A site that mixes positive charge with exposed hydrophobic side chains poses a double problem: a binder must cover the nonpolar surface without stranding the charged groups beside it. Small ribosomal subunit protein bS16 presented such a site, with arginines and lysines among aromatic, aliphatic and proline residues, to a minibinder of 94 residues. All structures and effects on binding described here were computed, and none was measured.

The target sequence was: MVVIRLARGGAKKRPFFNIVATDSRNRRDGRFIERIGFYNPVASGAEESVRIAQDRLAYWQGVGAQLSPTVARLVAQAGKAAA

The starting design, and initial running best, was: GDEEAREQLETAMREADLEDEDAIAELFAEAVLILDPDGSGKLSESRHLMFKDFLVELLRKKGKHRQADKIIELFDNTPYDKLDFAKVYEIISQ

Computed backbone of the complex, before any changes:
């Protein structure tokens, strides 16, 4: 089953995450199918804290991919701001 | 509100795989999303305490008692609207 979840990226001391589509059975090998965005929980000022490619999100959800709880919150946050 | 946020933090902790080496980073990210949903970088006084309690519980469960003590000191000595999320992560990731 494909899931959309956060994958740790960036520098070791910075909590930067890629938003990736990946097989749910892959634990932490760094392999994924597609990166569709990012999340930076420590973004400041004018920095973008979240970016999600909405067309790629729609595609993966359309083929049955599930969102991790954290990604579901990010999508909801991004959708509320766009409304 | 605050009750909903508290329940979401409890759920995140309960569902986490604490054996995962990325658990601290993922739970930190989730807590920030739950507690600062507007992305302002500022917390209310009640959410500051909820963040402290969540992080201390996480660190204690992973046996990181020194880092938990540093988090308590940081939160107790930082005004709730001046908390630096990057500094928090620096401590919990040691």
């Amino acid at each position: 089953m494909v899931v959309i979840r956060l994958a740790r990226g960036g520098a070791k001391k910075r909590p930067f995450f890629n938003i990736v589509a990946t097989d749910s059975r892959n634990r932490r090998d760094g392999r994924f199918i597609e990166r569709i965005g990012f999340y930076n929980p420590v973004a400041s000022g004018a920095e973008e804290s979240v970016r999600i490619a909405q067309d790629r999100l729609a595609y993966w959800q359309g083929v049955g991919a599930q969102l991790s709880p954290t990604v579901a919150r990010l999508v909801a946050q991004a959708g509320k701001a766009a409304a | 509100g605050d009750e909903e946020a508290r329940e979401q933090l409890e759920t995140a902790m309960r569902e986490a795989d604490l054996e995962d080496e990325d658990a601290i980073a993922e739970l930190f990210a989730e807590a920030v999303l739950i507690l600062d949903p507007d992305g302002s970088g500022k917390l209310s006084e009640s959410r500051h305490l909820m963040f402290k309690d969540f992080l201390v519980e996480l660190l204690r469960k992973k046996g990181k008692h020194r880092q938990a003590d540093k988090i308590i000191e940081l939160f107790d000595n930082t005004p709730y609207d001046k908390l630096d999320f990057a500094k928090v992560y620096e401590i919990i990731s040691q």

The first candidate changed binder D to N at position 22 and L to K at position 49. D22 had formed a salt bridge with target R28, while L49 had no stable contact. Binding was predicted to stay about the same. N22 hydrogen-bonded to target R8 and D29 instead, perhaps offsetting the lost charge pair.

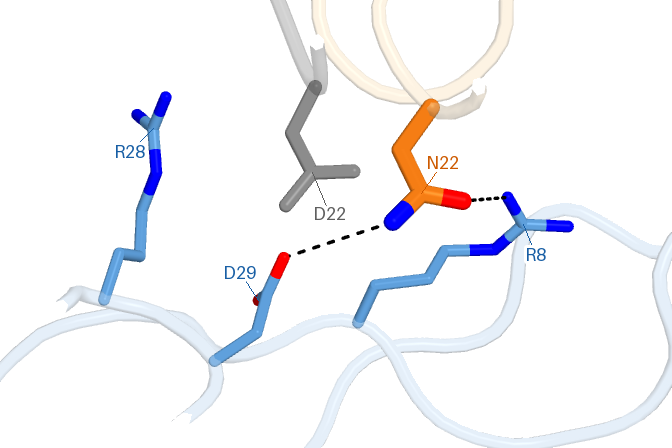
D to N at position 22 is shown with target R8, R28 and D29, the old side chain in gray, the new in orange and target residues in blue. Only one of the repeated predictions is pictured each time, with dashes for its possible hydrogen bonds; the text follows the consensus of the predictions, so the two can differ.

In helix 2, the next candidate substituted F to W at position 28 and V to I at position 32. F28 had rested against target P15, P41 and V42, and V32 against P41. The pair left predicted binding essentially unchanged. W28 kept the same partners, suggesting room for either ring, while I32 only grazed target Y39.

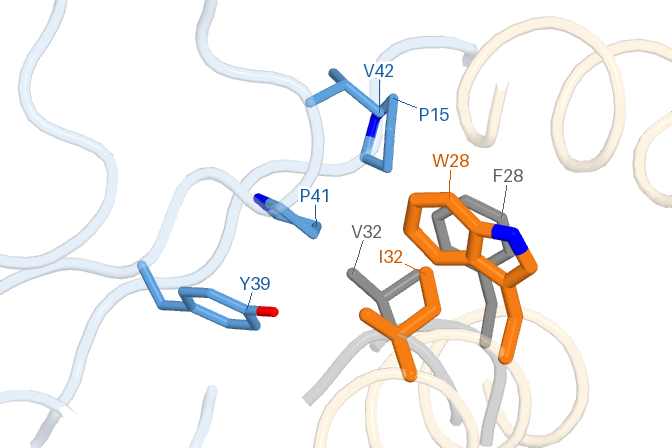
F to W at position 28 and V to I at position 32 appear with target P15, Y39, P41 and V42.

A to D at position 25 replaced a methyl group lying against target F17, and S to E at position 46 altered a residue without steady contacts. No appreciable change in binding was predicted. D25 gained a salt bridge to target R28 as binder D20 lost its own, so one carboxylate may simply have displaced another.

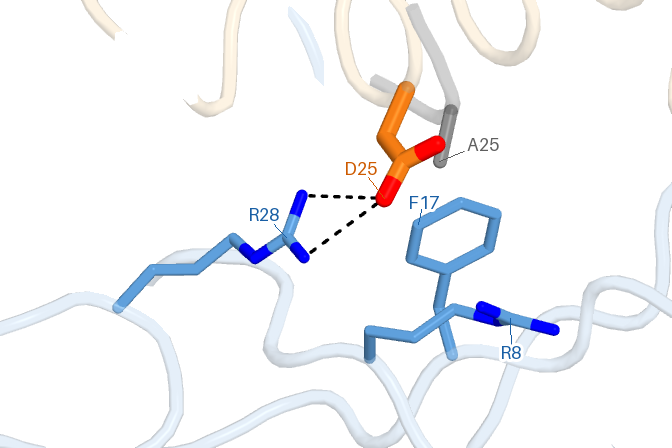
A to D at position 25 is shown with target R8, F17 and R28.

Another candidate combined E to M at position 15, outside the interface, with V to Y at position 32, where valine had touched target P41. Predicted binding held level. Y32 still met that proline, but binder F28 lost contact with it, so the larger ring apparently added little overall.

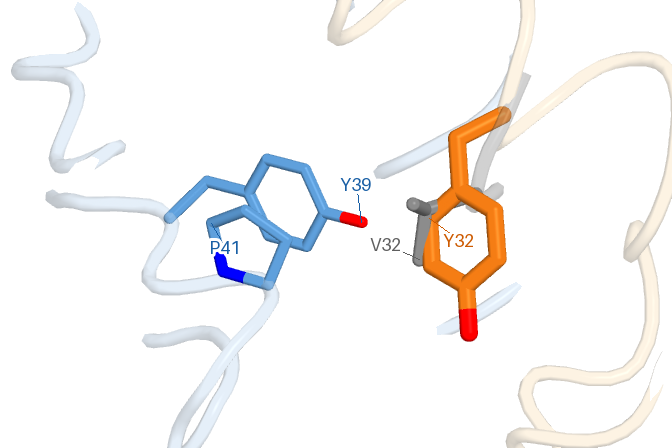
V to Y at position 32 appears beside target Y39 and P41.

E to D at position 26 was tried with A to W at position 29. E26 had paired with target R28, and A29 had sat against target F17 and Y39. These substitutions were predicted to impair binding severely. The complex could not be modelled reliably, leaving the new contacts unknown. An indole plausibly could not fit where a methyl had, although the shortened acid might also have contributed.

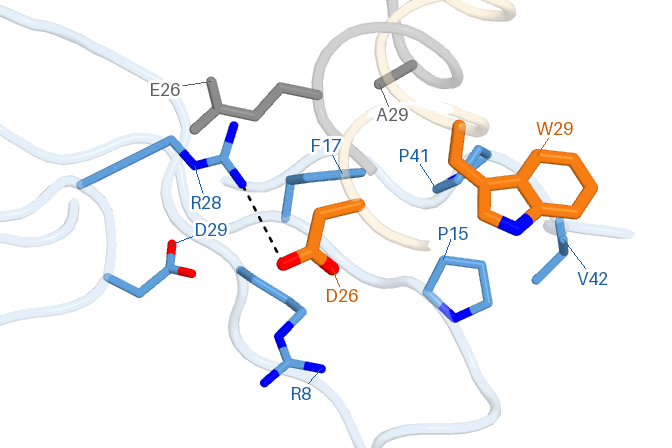
A to W at position 29 and E to D at position 26 appear with target residues including F17, R28 and P41.

L to V at position 33 shortened a side chain contacting target Y39, R73 and L74, while D to S at position 38 changed a loop residue that brushed target Q77. The predicted effect on binding was negligible. Both replacements kept those contacts, suggesting that a smaller hydrophobic residue sufficed at position 33.

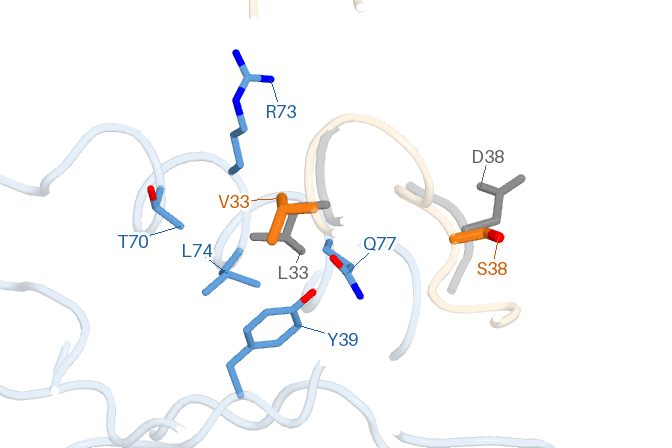
L to V at position 33 and D to S at position 38 appear with target Y39, R73, L74 and Q77.

Next came P to N at position 37 and F to V at position 85. P37 had lightly touched target Q77, and F85 had skimmed target P41 and V42. Binding was expected to remain comparable. The contacts of both new residues stayed marginal, which probably explained the tolerance.

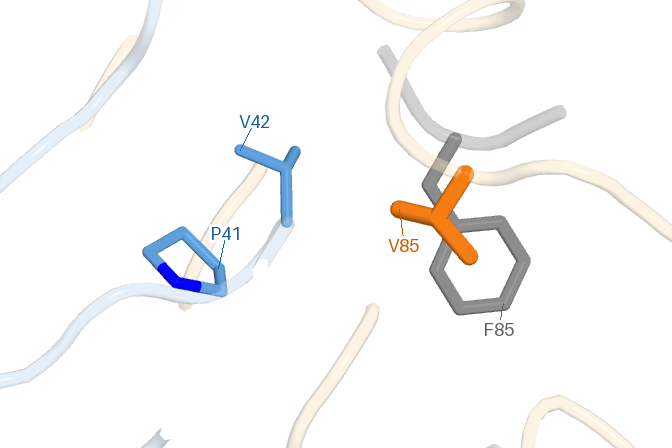
F to V at position 85 is shown with target P41 and V42.

S to N at position 40, a loop site without a steady partner, accompanied Y to W at position 89 in helix 5. Y89 had hydrogen-bonded to target R8 and lain against K13 and P15. Predicted binding scarcely moved. W89 covered target K13, R14 and P15 and bonded to the K13 backbone instead of R8, apparently an even exchange.

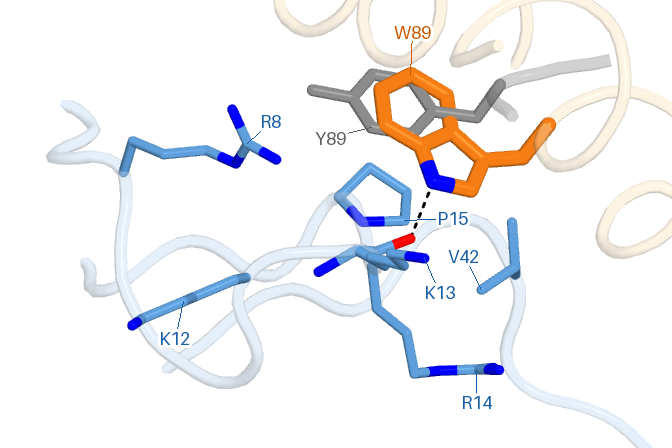
Y to W at position 89 appears with target R8, K13, R14 and P15.

Q to K at position 8 and G to N at position 39 replaced residues that had grazed target R73 and Q77, respectively. Together they were predicted neither to improve nor to impair binding. N39 hydrogen-bonded to target S49, but binder K8 brought positive charge near target R73, and the effects may have cancelled.

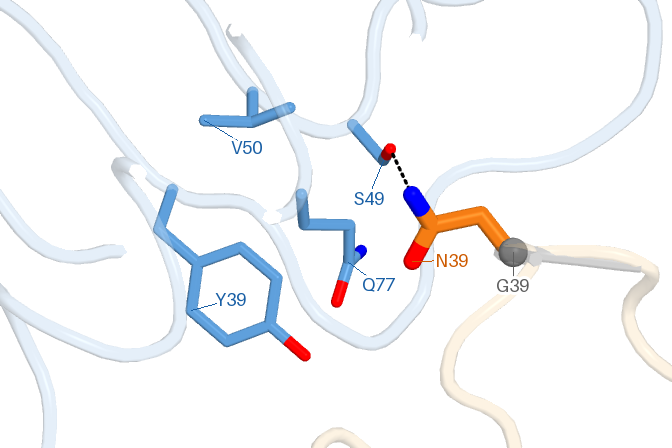
G to N at position 39 is shown with target Y39, S49, V50 and Q77.

A to Y at position 29 was coupled with E to H at position 30. The alanine had contacted target F17 and Y39, and the glutamate had made a hydrogen bond to target T70 and a salt bridge to R73. This candidate was predicted to impair binding greatly, and no dependable bound arrangement emerged. Crowding at position 29, loss of the acid, or both could have been responsible.

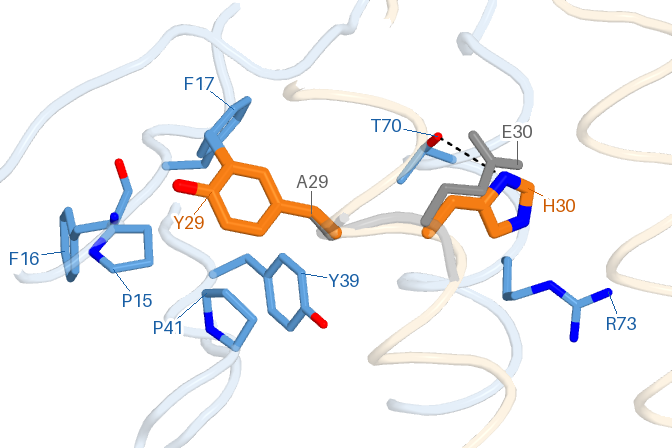
A to Y at position 29 and E to H at position 30 appear with target F17, Y39, T70 and R73.

E to D at position 30 shortened that same partner of target T70 and R73, alongside P to S at position 37, at the edge of target Q77. Here predicted binding was much as before. D30 lost the hydrogen bond but retained the salt bridge, suggesting that the bond to T70 was dispensable.

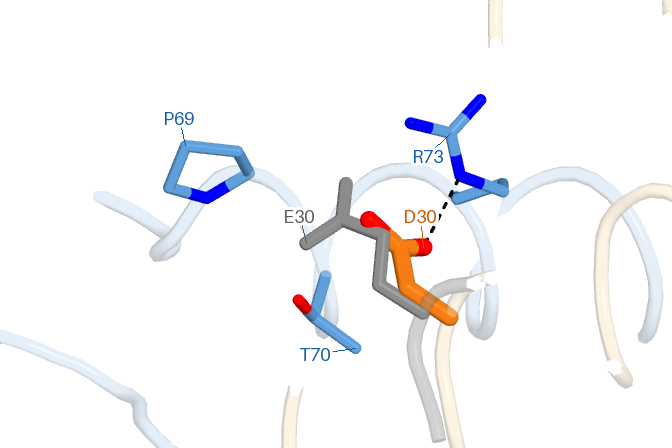
E to D at position 30 is shown with target P69, T70 and R73.

D to W at position 22 removed an acid paired with target R28, while L to E at position 33 replaced the leucine against target Y39, R73 and L74. The combination was predicted to impair binding, and the binder's placement became uncertain. Since valine had been tolerated at position 33, burying a charge there was a plausible cause, though the bulky W22 could not be excluded.

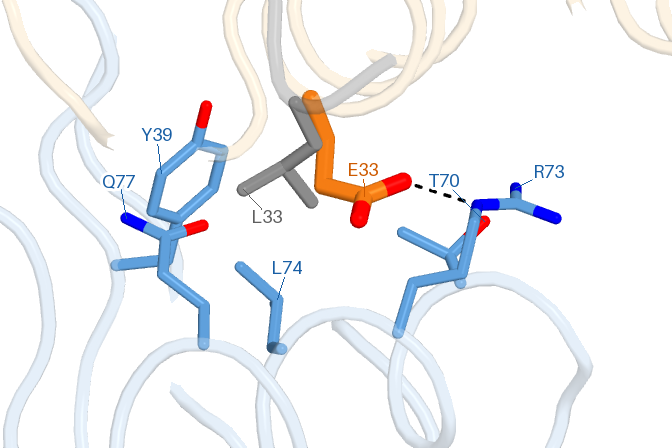
L to E at position 33 appears with target Y39, R73 and L74.

E to D at position 26 was then joined with A to Y at position 29, again altering the acid paired with target R28 and the methyl against F17 and Y39. Binding was predicted to be sharply impaired, with no trustworthy model of the contacts. Every candidate with a large ring at position 29 had fared similarly, pointing to a steric clash, although none carried that substitution alone.

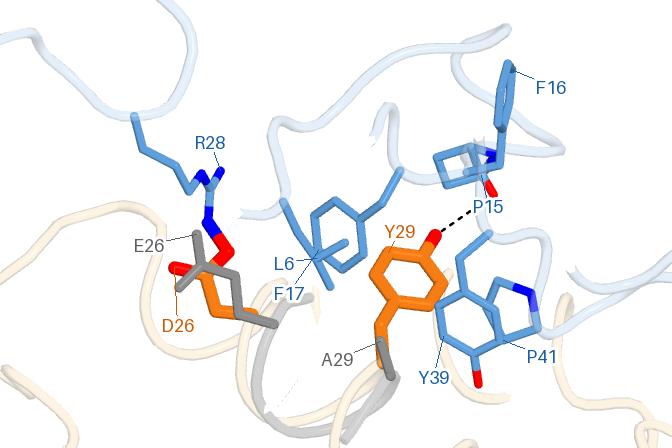
A to Y at position 29 and E to D at position 26 appear with target F17, R28 and Y39.

Still working from the starting design, the next candidate made E to Y at position 26 and A to I at position 31. E26 had offered its salt bridge to target R28, and A31 had no persistent contact. The pair was predicted to improve binding greatly, and both substitutions entered the running best. Y26 lay against target L6, A7, R8, F17 and R28, hydrogen-bonding to R28, D29 and the backbone of R8. A ring tipped with a hydroxyl seemed suited to this partly polar, partly nonpolar patch. I31 made no steady target contact but might have stabilized the binder internally, and the contributions were not separated.

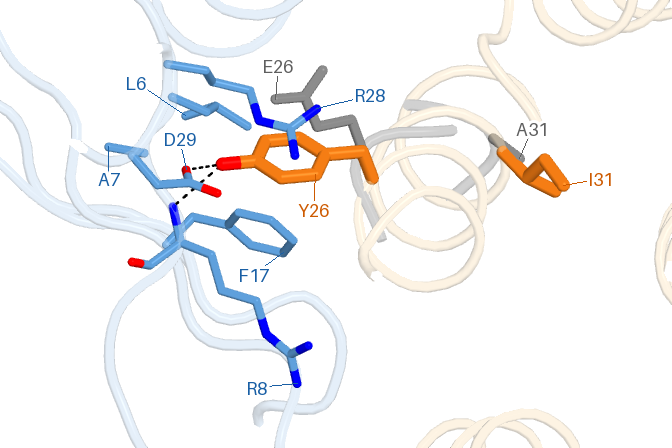
E to Y at position 26 and A to I at position 31 appear with target L6, A7, R8, F17, R28 and D29.

In this running best, binder Q8 hydrogen-bonded to target R73 and D38 formed a salt bridge with target K80. Substituting Q to I at position 8 and D to N at position 38 made little difference to predicted binding. Both interactions disappeared, possibly balanced by gains elsewhere, including a salt bridge from binder E21 to target R8.

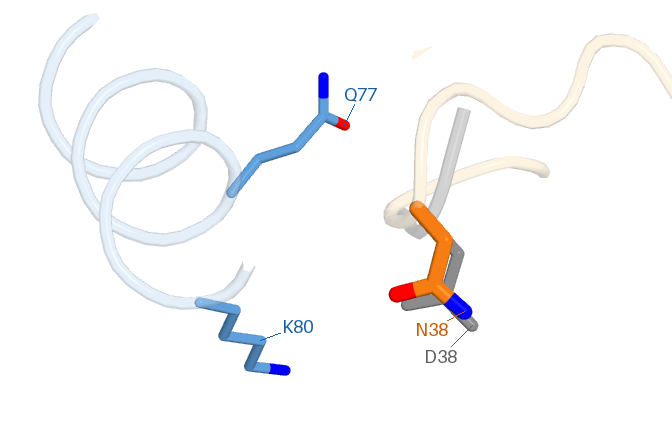
D to N at position 38 is shown with target Q77 and K80.

V to A at position 32 trimmed a contact with target P41, and D to E at position 38 lengthened the partner of target K80. Predicted binding was again similar. A32 only skimmed target Y39 and P41, and E38 lost the salt bridge, suggesting that neither original contact was essential.

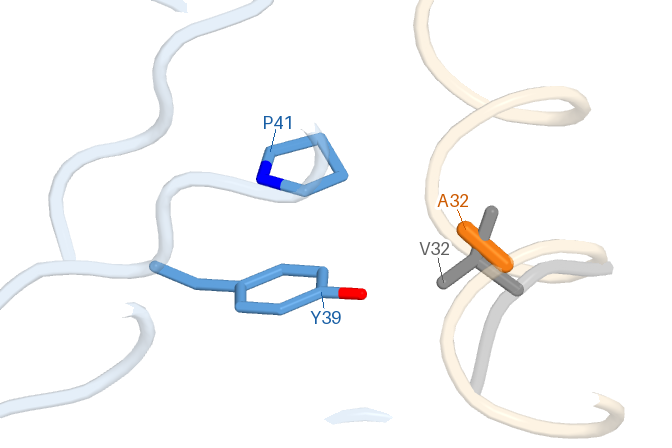
V to A at position 32 appears with target Y39 and P41.

Y to S at position 26 removed the ring spanning target L6, A7, R8, F17 and R28, while I to Y at position 34 replaced a residue against target R73. Binding was predicted to be roughly unchanged. S26 kept a hydrogen bond to target R28, Y34 had no steady partner, and binder E21 engaged target R8 and the K13 backbone. These contacts did not fully explain the result, which cautioned against crediting the earlier gain to Y26 alone.

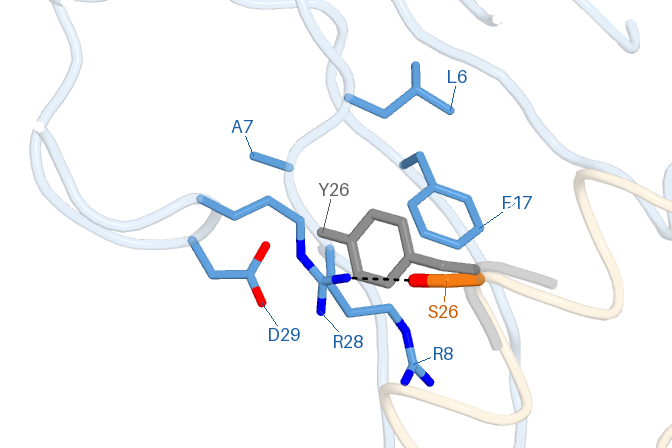
Y to S at position 26 is shown with target L6, R8, F17, R28 and D29.

S to N at position 40 and G to K at position 41 changed neighboring loop residues, neither in steady contact with the target. They were predicted to improve binding and joined the running best. Binder K41 hydrogen-bonded to the backbone of target P41, and the backbones of binder D36 and P37 bonded to target Q77, suggesting that the loop had settled against the surface. N40 still had no stable partner, but an influence on loop shape remained possible.

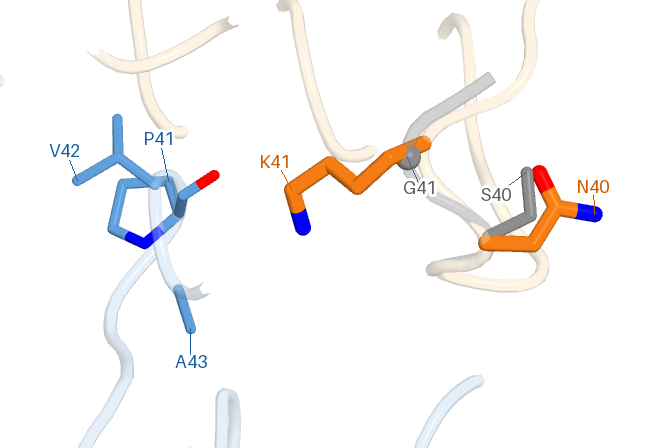
G to K at position 41 and S to N at position 40 appear with target P41, V42 and A43.

The best design overall thus carried Y26, I31, N40 and K41. It had a confidently modelled interface and was predicted to bind far better than the starting design.

Its sequence was: GDEEAREQLETAMREADLEDEDAIAYLFAEIVLILDPDGNKKLSESRHLMFKDFLVELLRKKGKHRQADKIIELFDNTPYDKLDFAKVYEIISQ

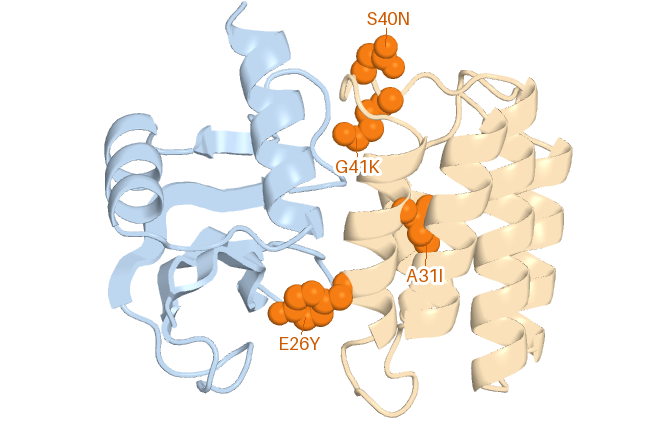
The whole final complex is shown with the target in pale blue, the binder in pale orange and side chains differing from the start as orange spheres.

Taken together, the predictions favored a binder whose helix 2 fitted closely over the target's nonpolar surface. That meant a small residue at position 29 against target F17 and Y39, an aromatic one at position 28 over P15, P41 and V42, and an aliphatic one at position 33 against Y39, R73 and L74. Helix 5 extended this cover with A86 on target V42 and an aromatic residue at position 89 along target K13 to P15.

The largest predicted gain came from tyrosine at position 26 together with isoleucine at position 31, although the tyrosine ring did not appear indispensable. Asparagine and lysine at positions 40 and 41 added a further gain. Binder acids at positions 20, 22 and 38 complemented target R28, R8 and K80, but individual salt bridges were readily traded. The changes the predictions disfavored, each seen only alongside another substitution, were large rings at position 29 and, less certainly, a charge at position 33 or a bulky residue at position 22.